The target is an enoyl-CoA hydratase/isomerase family protein from Nocardioides massiliensis.

Target sequence: MTSTPDLVVSYVRGHVGFLTLNRTAKRNAVNLDMARAIADVMTDFESDANVLVIVISANGPAFCAGQDLQALANGEPEAFIVGQGWAGLTARTAATPVIAAIEGPAFGGGFEIALACDMVVASMGASFALPEVRKMSSSLRHVSLRGLYEGLR

Starting minibinder sequence: MEEELRAAFPDATITEVPTDDPNVSAFIADITAASFEAGVEAAEALRADHAEELGDPDHPIFIVFRVPERP

Here is the predicted structure of the unmutated complex.
């Protein structure tokens, strides 16, 4: 078996837990294995008293291209994790704040990750595109998704 | 929350977002930061100082710190 790069990379520096999306060959599209890896790291950070904030970033030119459509075509389910939402991120209930650090395209489910975070730090190269219809967090469920997209452009 | 953001970040652009509930007022705050590190630090501080206000579902605010591209 050839060595496969980790789907996510994680480390703690100071009081910050860093989770980096690392499926660069697929523009960080999320399949079920990647969602599990994300969920595991998030759970580890949320249970670690030393971690006061989580920063989600990405390797490669894209932040996240959304749901891995080829995986769906191959018979995998959408990348939901029970109790934690899409990508293991969109329905988390833990108190640890989450910041998305976005330097490139965040499309579809990738935009949903940004909206699920408490705050976003975005470079001038960051761009967003409307996600598929998905259940928004409770704080955003009355808010126009198109309005958010247009305000962020 | 809006007044606190303008006091801390005078150059912030704050824009109202449509809602389907007249009791919900939603905003985007677009704030310039000098670097990714500065933006993360500002976001950490803002969240720590205003956690209850930022979690208010009747007054959601989506905060974006815009930074220059890395050299």
């Amino acid at each position: 078996m050839t060595s496969t790069p980790d789907l996510v990379v994680s480390y703690v520096r100071g009081h910050v837990g860093f989770l980096t999306l690392n499926r660069t060959a697929k523009r960080n599209a999320v399949n079920l294995d990647m969602a599990r890896a994300i969920a595991d790291v998030m759970t580890d950070f949320e249970s670690d008293a030393n971690v006061l904030v989580i920063v989600i970033s990405a390797n490669g030119p894209a932040f996240c291209a959304g749901q891995d459509l080829q995986a769906l075509a191959n018979g995998e389910p959408e990348a939901f994790i029970v109790g934690q939402g899409w990508a293991g991120l969109t329905a988390r209930t833990a108190a640890t704040p989450v910041i998305a650090a976005i330097e490139g395209p965040a499309f579809g489910g990738g935009f949903e990750i940004a909206l699920a975070c408490d705050m976003v730090v975005a470079s001038m190269g960051a761009s967003f595109a409307l996600p598929e219809v998905r259940k928004m967090s409770s704080s955003l469920r009355h808010v126009s998704l198109r309005g958010l997209y247009e305000g962020l452009r | 929350m809006e007044e606190e953001l303008r006091a801390a970040f005078p150059d912030a652009t704050i824009t109202e977002v449509p809602t389907d509930d007249p009791n919900v007022s939603a905003f985007i705050a677009d704030i310039t930061a000098a670097s990714f590190e500065a933006g993360v630090e500002a976001a950490e501080a803002l969240r720590a100082d205003h956690a209850e206000e930022l979690g208010d579902p009747d007054h959601p605010i989506f905060i974006v710190f815009r930074v220059p591209e890395r050299p």

All structures and binding outcomes described here are computed predictions, not measurements.

## Mutant 1: Asp21 and Glu69

Changing binder Asp21 to Ser and Glu69 to Lys is expected to reduce affinity greatly relative to the starting design, which remains the current lead. Ser21, in a loop, stays against target His142 and adds a hydrogen bond to its backbone. Lys69, on strand 3, touches target Gly125 but lacks the glutamate's hydrogen bond to it. The binder also shifts, and its Val17 loses target Val143 and Leu148. These losses may outweigh the new bond, though neither replacement can be singled out.

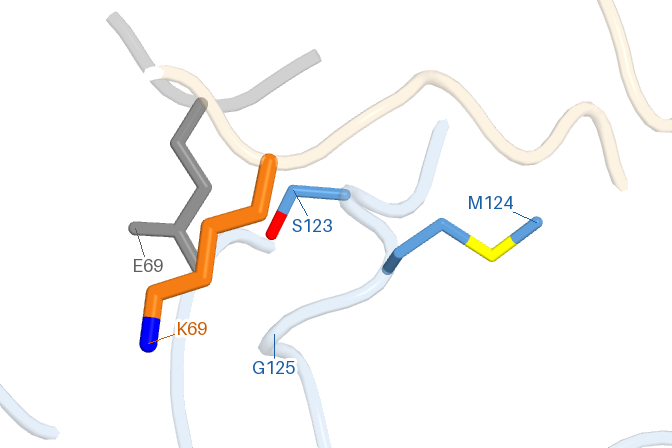
Binder Glu69 to Lys, with the old side chain in gray, the new one in orange, and target Ser123, Met124 and Gly125 in blue. These views use one predicted model apiece and draw its polar contacts as dashes; a bond that most other predictions lack is treated as absent in the text.

## Mutant 2: Ala33

With Ala33 to Glu, on strand 2, the binder is superior by the score and becomes the current lead. Neither side chain makes a persistent target contact. Elsewhere, binder Val40 gains packing against target Val121, and binder Glu44 against target Ile99, while a binder loop loses backbone hydrogen bonds to target His142 and Ser144. The benefit may be indirect, as the contacts offer no clear explanation.

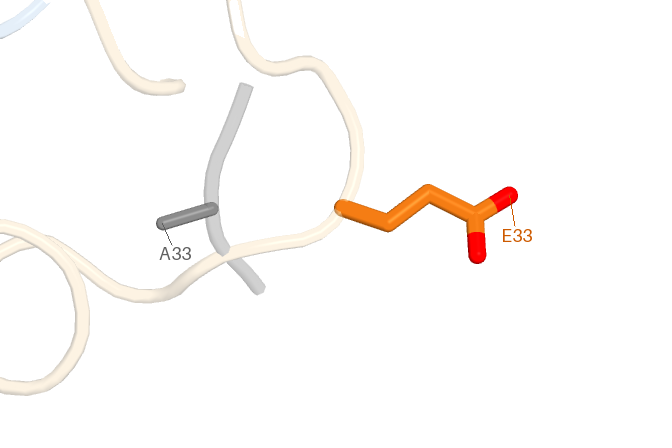
Binder Ala33 to Glu, with the old binder overlaid on the new pose and no target residue near enough to draw.

## Mutant 3: Ala43

Ala43 to Ser, in binder helix 2, is inferior to the current lead by the score and is dropped. The alanine rests against target Met119, whereas serine only grazes target Ile99, Met119 and Val121. All three are hydrophobic, so a hydroxyl here probably gives up contact with water without finding a good hydrogen-bond partner.

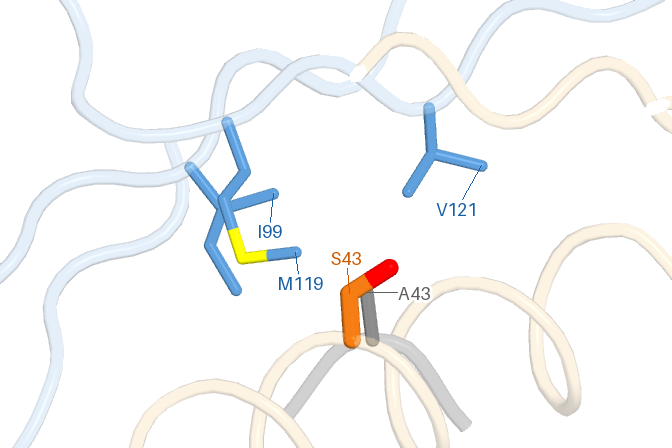
Binder Ala43 to Ser beside target Ile99, Met119 and Val121.

## Mutant 4: Phe62 and Glu69

Reduced affinity is expected from Phe62 to Leu with Glu69 to Asp, both on binder strand 3, and the current lead stands. The phenylalanine ring lies against target Leu115, Val120 and Leu148, a hydrophobic patch that the smaller leucine hardly reaches. Asp69 gains hydrogen bonds to target Ser123 and to the backbone of target Met124 and Gly125. A plausible reading is that these polar gains do not repay the lost packing.

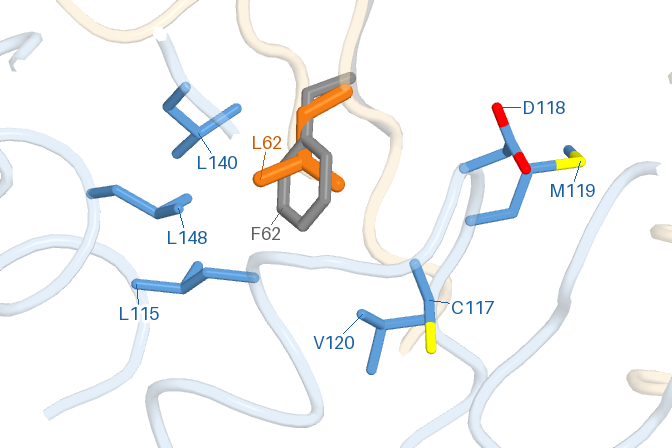
Binder Phe62 to Leu among target residues including Leu115, Val120, Leu140 and Leu148.

## Mutant 5: Ile61 and Arg66

The strand 3 pair Ile61 to Val and Arg66 to Ala is far inferior by the score and is not kept. Binder position 61 loses only a marginal contact with target Asp118. Binder Arg66 lies along target Met124 and Leu152 and hydrogen-bonds to the latter's backbone, while alanine merely brushes target Ala122. Removing the long arginine side chain may be the larger cost, although the replacements are not tested separately.

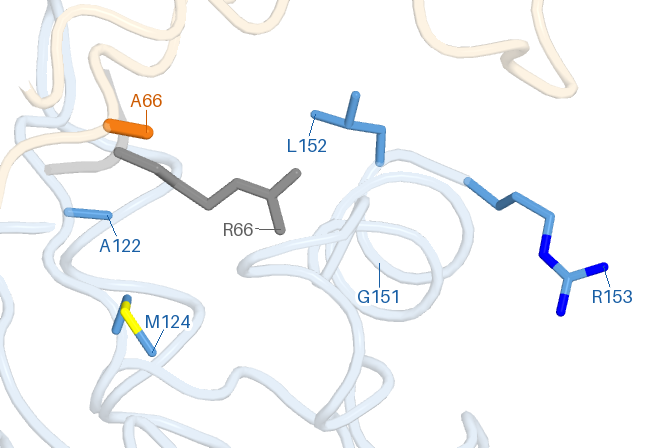
Binder Arg66 to Ala near target Ala122, Met124, Gly151, Leu152 and Arg153.

## Mutant 6: Glu69

Binder Glu69 to Arg leaves predicted affinity essentially unchanged, so the current lead keeps its glutamate. Both side chains touch target Gly125, and arginine also reaches target Met124. Tolerance of a charge reversal suggests that charge matters little at this end of strand 3, and that a positive charge here does not by itself explain mutant 1.

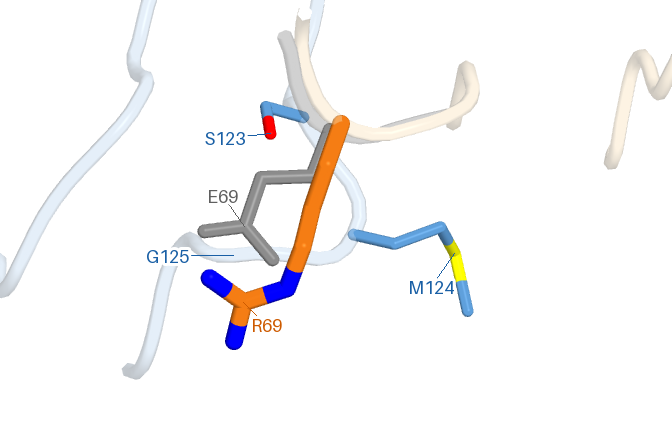
Binder Glu69 to Arg alongside target Ser123, Met124 and Gly125.

## Mutant 7: Phe36 and Glu69

Combining Phe36 to Leu with Glu69 to Leu gives a binder that is far inferior by the score, and it is discarded. It cannot be placed reliably on the target, so its contacts are unknown. In the current lead, Phe36 of helix 2 covers target Ala101, Ile102, Glu103, Val121 and Ser123, while binder Glu69 meets only target Gly125. The ring may therefore be an anchor, but this pair does not isolate its role.

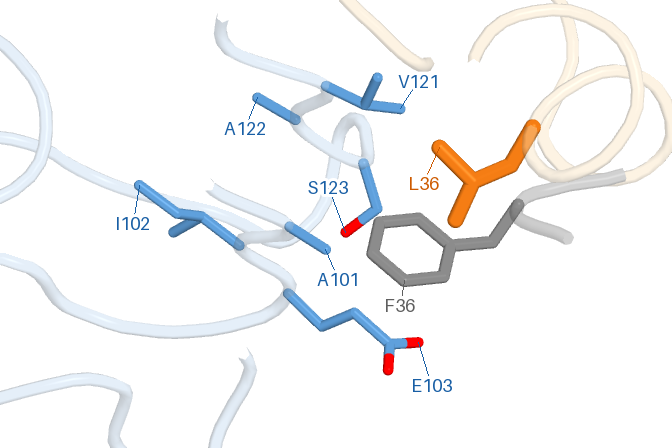
Binder Phe36 to Leu, overlaid on the earlier design's pose, with target Ala101 through Glu103 and Val121 through Ser123.

## Mutant 8: Glu44 and Pro68

Together, Glu44 to Ala and Pro68 to Arg are expected to enhance affinity greatly, and this mutant becomes the current lead. In binder helix 2, Glu44 presses on target Val53 and Ile99, whereas alanine only skims the latter. On binder strand 3, Arg68 settles against target Met124, which proline scarcely touched, although binder Arg66 and Val67 lose their contacts with that residue. Withdrawing a charge from a hydrophobic surface, adding packing on the strand, or both could account for the gain.

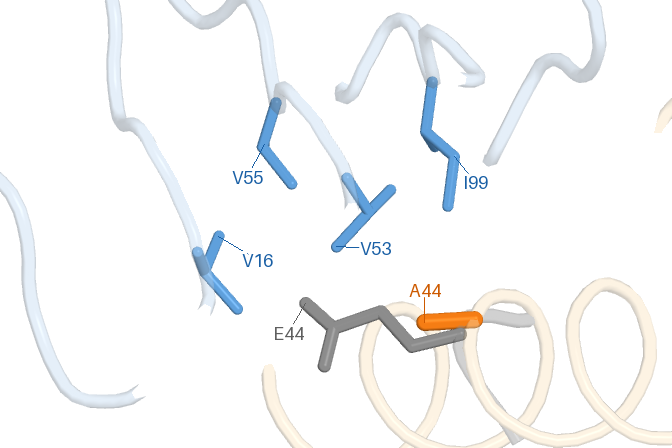
Binder Glu44 to Ala facing target Val16, Val53, Val55 and Ile99.

## Mutant 9: Phe62

Binder Phe62 to Tyr is about level with the current lead by the score and is not adopted. The ring trades target Leu115, Val120 and Leu148 for target Arg141 and Leu145. Taken with mutant 4, this suggests that an aromatic side chain is large enough to find useful packing here, even with different partners.

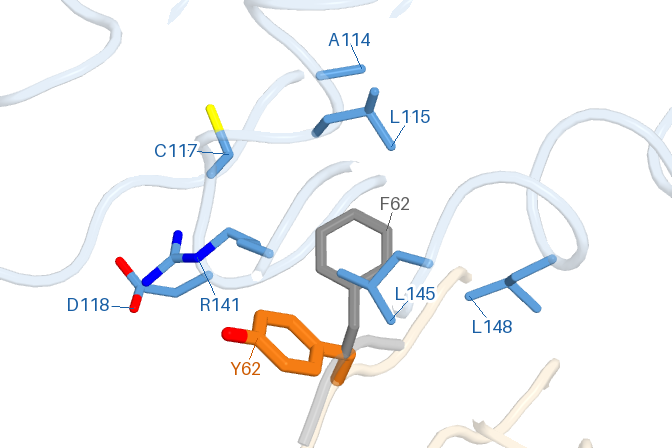
Binder Phe62 to Tyr with target residues including Leu115, Arg141, Leu145 and Leu148.

## Mutant 10: Ala7 and Leu46

No appreciable change in affinity is expected from Ala7 to Arg with Leu46 to Phe, and neither is carried forward. Binder position 7, in helix 1, has no lasting target contact before or after. Binder position 46, in helix 2, only grazes target Met119 with either side chain. Both sites appear peripheral to the interface.

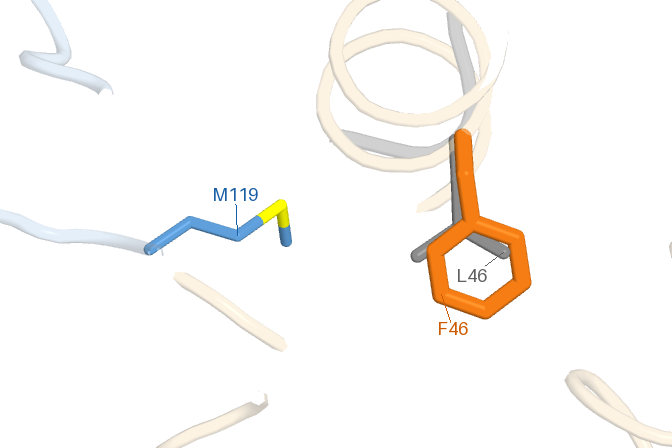
Binder Leu46 to Phe near target Met119.

## Mutant 11: Phe65

Phe65 to Trp, in the middle of binder strand 3, is expected to reduce affinity sharply and is rejected. Like phenylalanine, tryptophan lies against target Met119 and Val121 and keeps the backbone hydrogen bonds to target Val120 and Ala122. These contacts do not explain the loss. Binder Arg47 does lose target Met119, which hints that the bulkier ring disturbs the seating of helix 2.

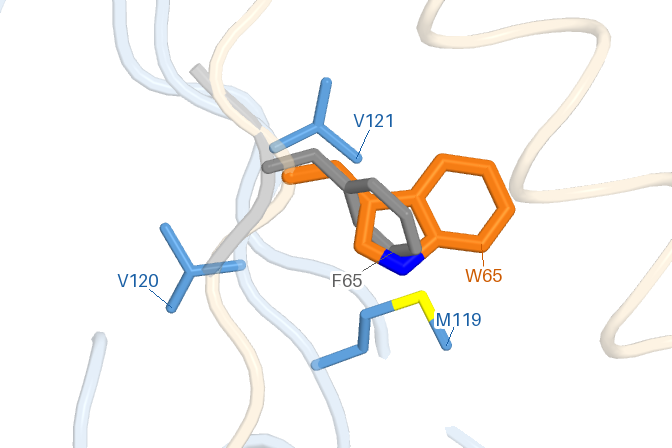
Binder Phe65 to Trp against target Met119, Val120 and Val121.

## Mutant 12: Arg47 and Leu54

By the score, Arg47 to Tyr with Leu54 to Tyr is inferior, and the current lead is retained. Tyr47, in binder helix 2, preserves the arginine's packing with target Pro97 and Met119 and adds target Asp118. Position 54, in binder helix 3, remains at the fringe of target Met119. Losing a positive charge near the target's aspartate may be unfavorable, but the contacts do not establish a cause.

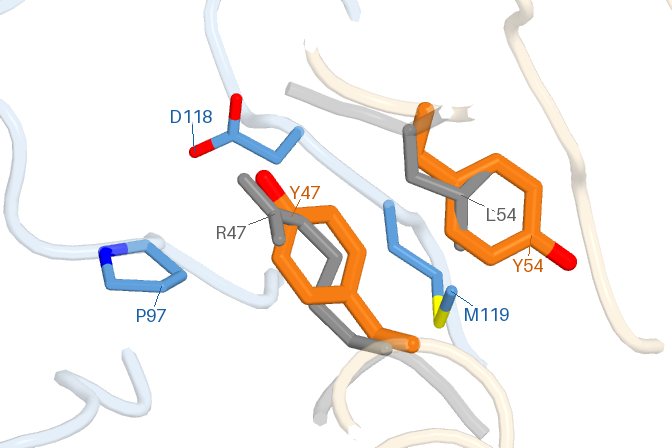
Binder Arg47 to Tyr and Leu54 to Tyr with target Pro97, Asp118 and Met119.

## Mutant 13: Ile28 and Gly39

A large reduction in affinity is predicted for Ile28 to Leu with Gly39 to Trp, so both are set aside. On binder strand 2, Ile28 fits against target Leu148, Gly151 and Leu152, while the differently branched leucine makes only glancing contact. In binder helix 2, Trp39 engages target Val121 no more firmly than glycine does. Looser packing or poorly accommodated bulk could be responsible.

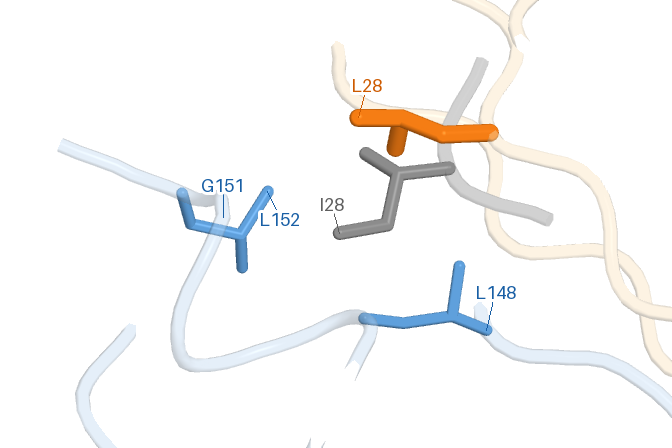
Binder Ile28 to Leu opposite target Leu148, Gly151 and Leu152.

## Mutant 14: Ala44 and Val67

The binder carrying Ala44 to Leu and Val67 to Leu is far inferior by the score and does not displace the current lead. Its Leu44 reaches target Val16, Val53 and Ile99, where alanine made little contact. Its Leu67 keeps the backbone hydrogen bond to target Ala122 and adds packing with target Ser123. However, binder Phe36 loses target Ala122 and binder Phe65 loses target Met119, so the added bulk may unsettle these rings.

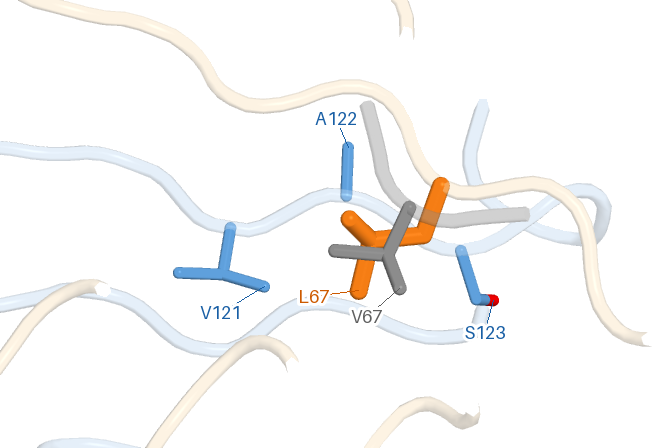
Binder Val67 to Leu beside target Val121, Ala122 and Ser123.

## Mutant 15: Phe65

Changing binder Phe65 to Asp is expected to reduce affinity greatly, and phenylalanine stays. Aspartate still touches target Met119, but the binder adopts a different pose, without this residue's packing against target Val121 or its backbone hydrogen bonds to target Val120 and Ala122. A carboxylate probably suits this hydrophobic surface so poorly that the strand pairing is disrupted too.

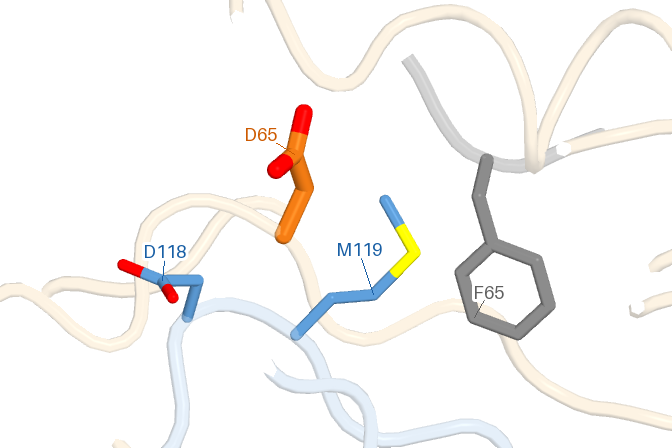
Binder Phe65 to Asp near target Asp118 and Met119, with the old binder overlaid on the new pose.

## Mutant 16: Ala44

On its own, binder Ala44 to Leu is inferior by the score and is not retained. Leucine again reaches target Val16, Val53 and Ile99, and binder Phe36 and Phe65 lose the same contacts as in mutant 14. Extra local packing thus seems to come at the expense of the wider fit. The penalty is smaller than in that double mutant, implying that Val67 to Leu adds a cost there.

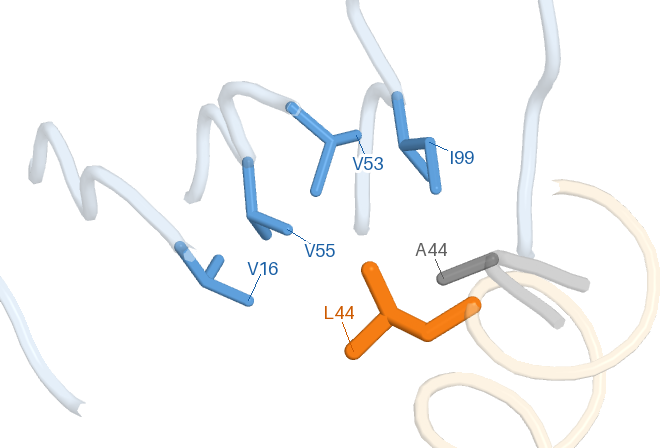
Binder Ala44 to Leu facing target Val16, Val53, Val55 and Ile99.

## Final design and target preferences

The best design is mutant 8, which carries Ala33 to Glu, Glu44 to Ala and Pro68 to Arg. It is far superior to the starting design by the score, and its interface is predicted with confidence.

Final sequence: MEEELRAAFPDATITEVPTDDPNVSAFIADITEASFEAGVEAAAALRADHAEELGDPDHPIFIVFRVRERP

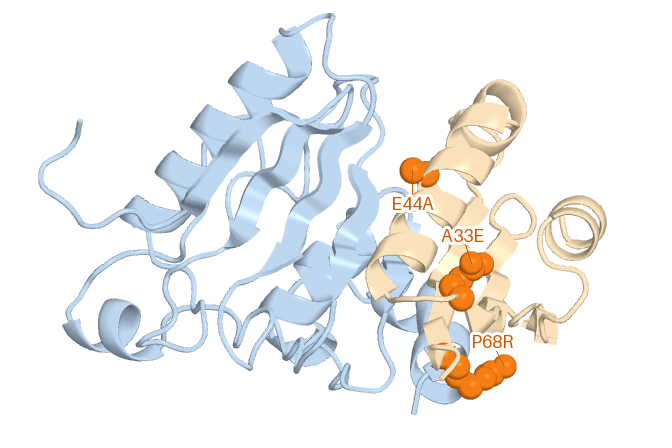
The final complex, with the target in pale blue, the binder in pale orange and side chains that differ from the start as orange spheres.

The predictions favor a binder strand that pairs with target Val120 and Ala122, here through the backbone of binder Ile63, Phe65 and Val67. Hydrophobic side chains flank this pairing. Binder Phe36, Val40 and Phe65 gather around target Val121, while binder Val17, Ile28, Phe62 and Val64 meet target Leu148. At the edges, the long side chains of binder Arg47, Arg66 and Arg68 lie against target Met119, Leu152 and Met124, respectively.

On the binder, the favored choices are phenylalanine at 65, phenylalanine or tyrosine at 62, alanine at 43 and 44, and glutamate at 33, outside the contact surface. Paired replacements also support keeping Ile28, Phe36, Gly39, Arg47, Arg66 and Val67, with less certainty about each. Positions 7, 46 and 69 tolerate some change. The predictions argue against tryptophan or a negative charge at 65, a hydroxyl at 43, and extra bulk at 44, even when that bulk adds contacts.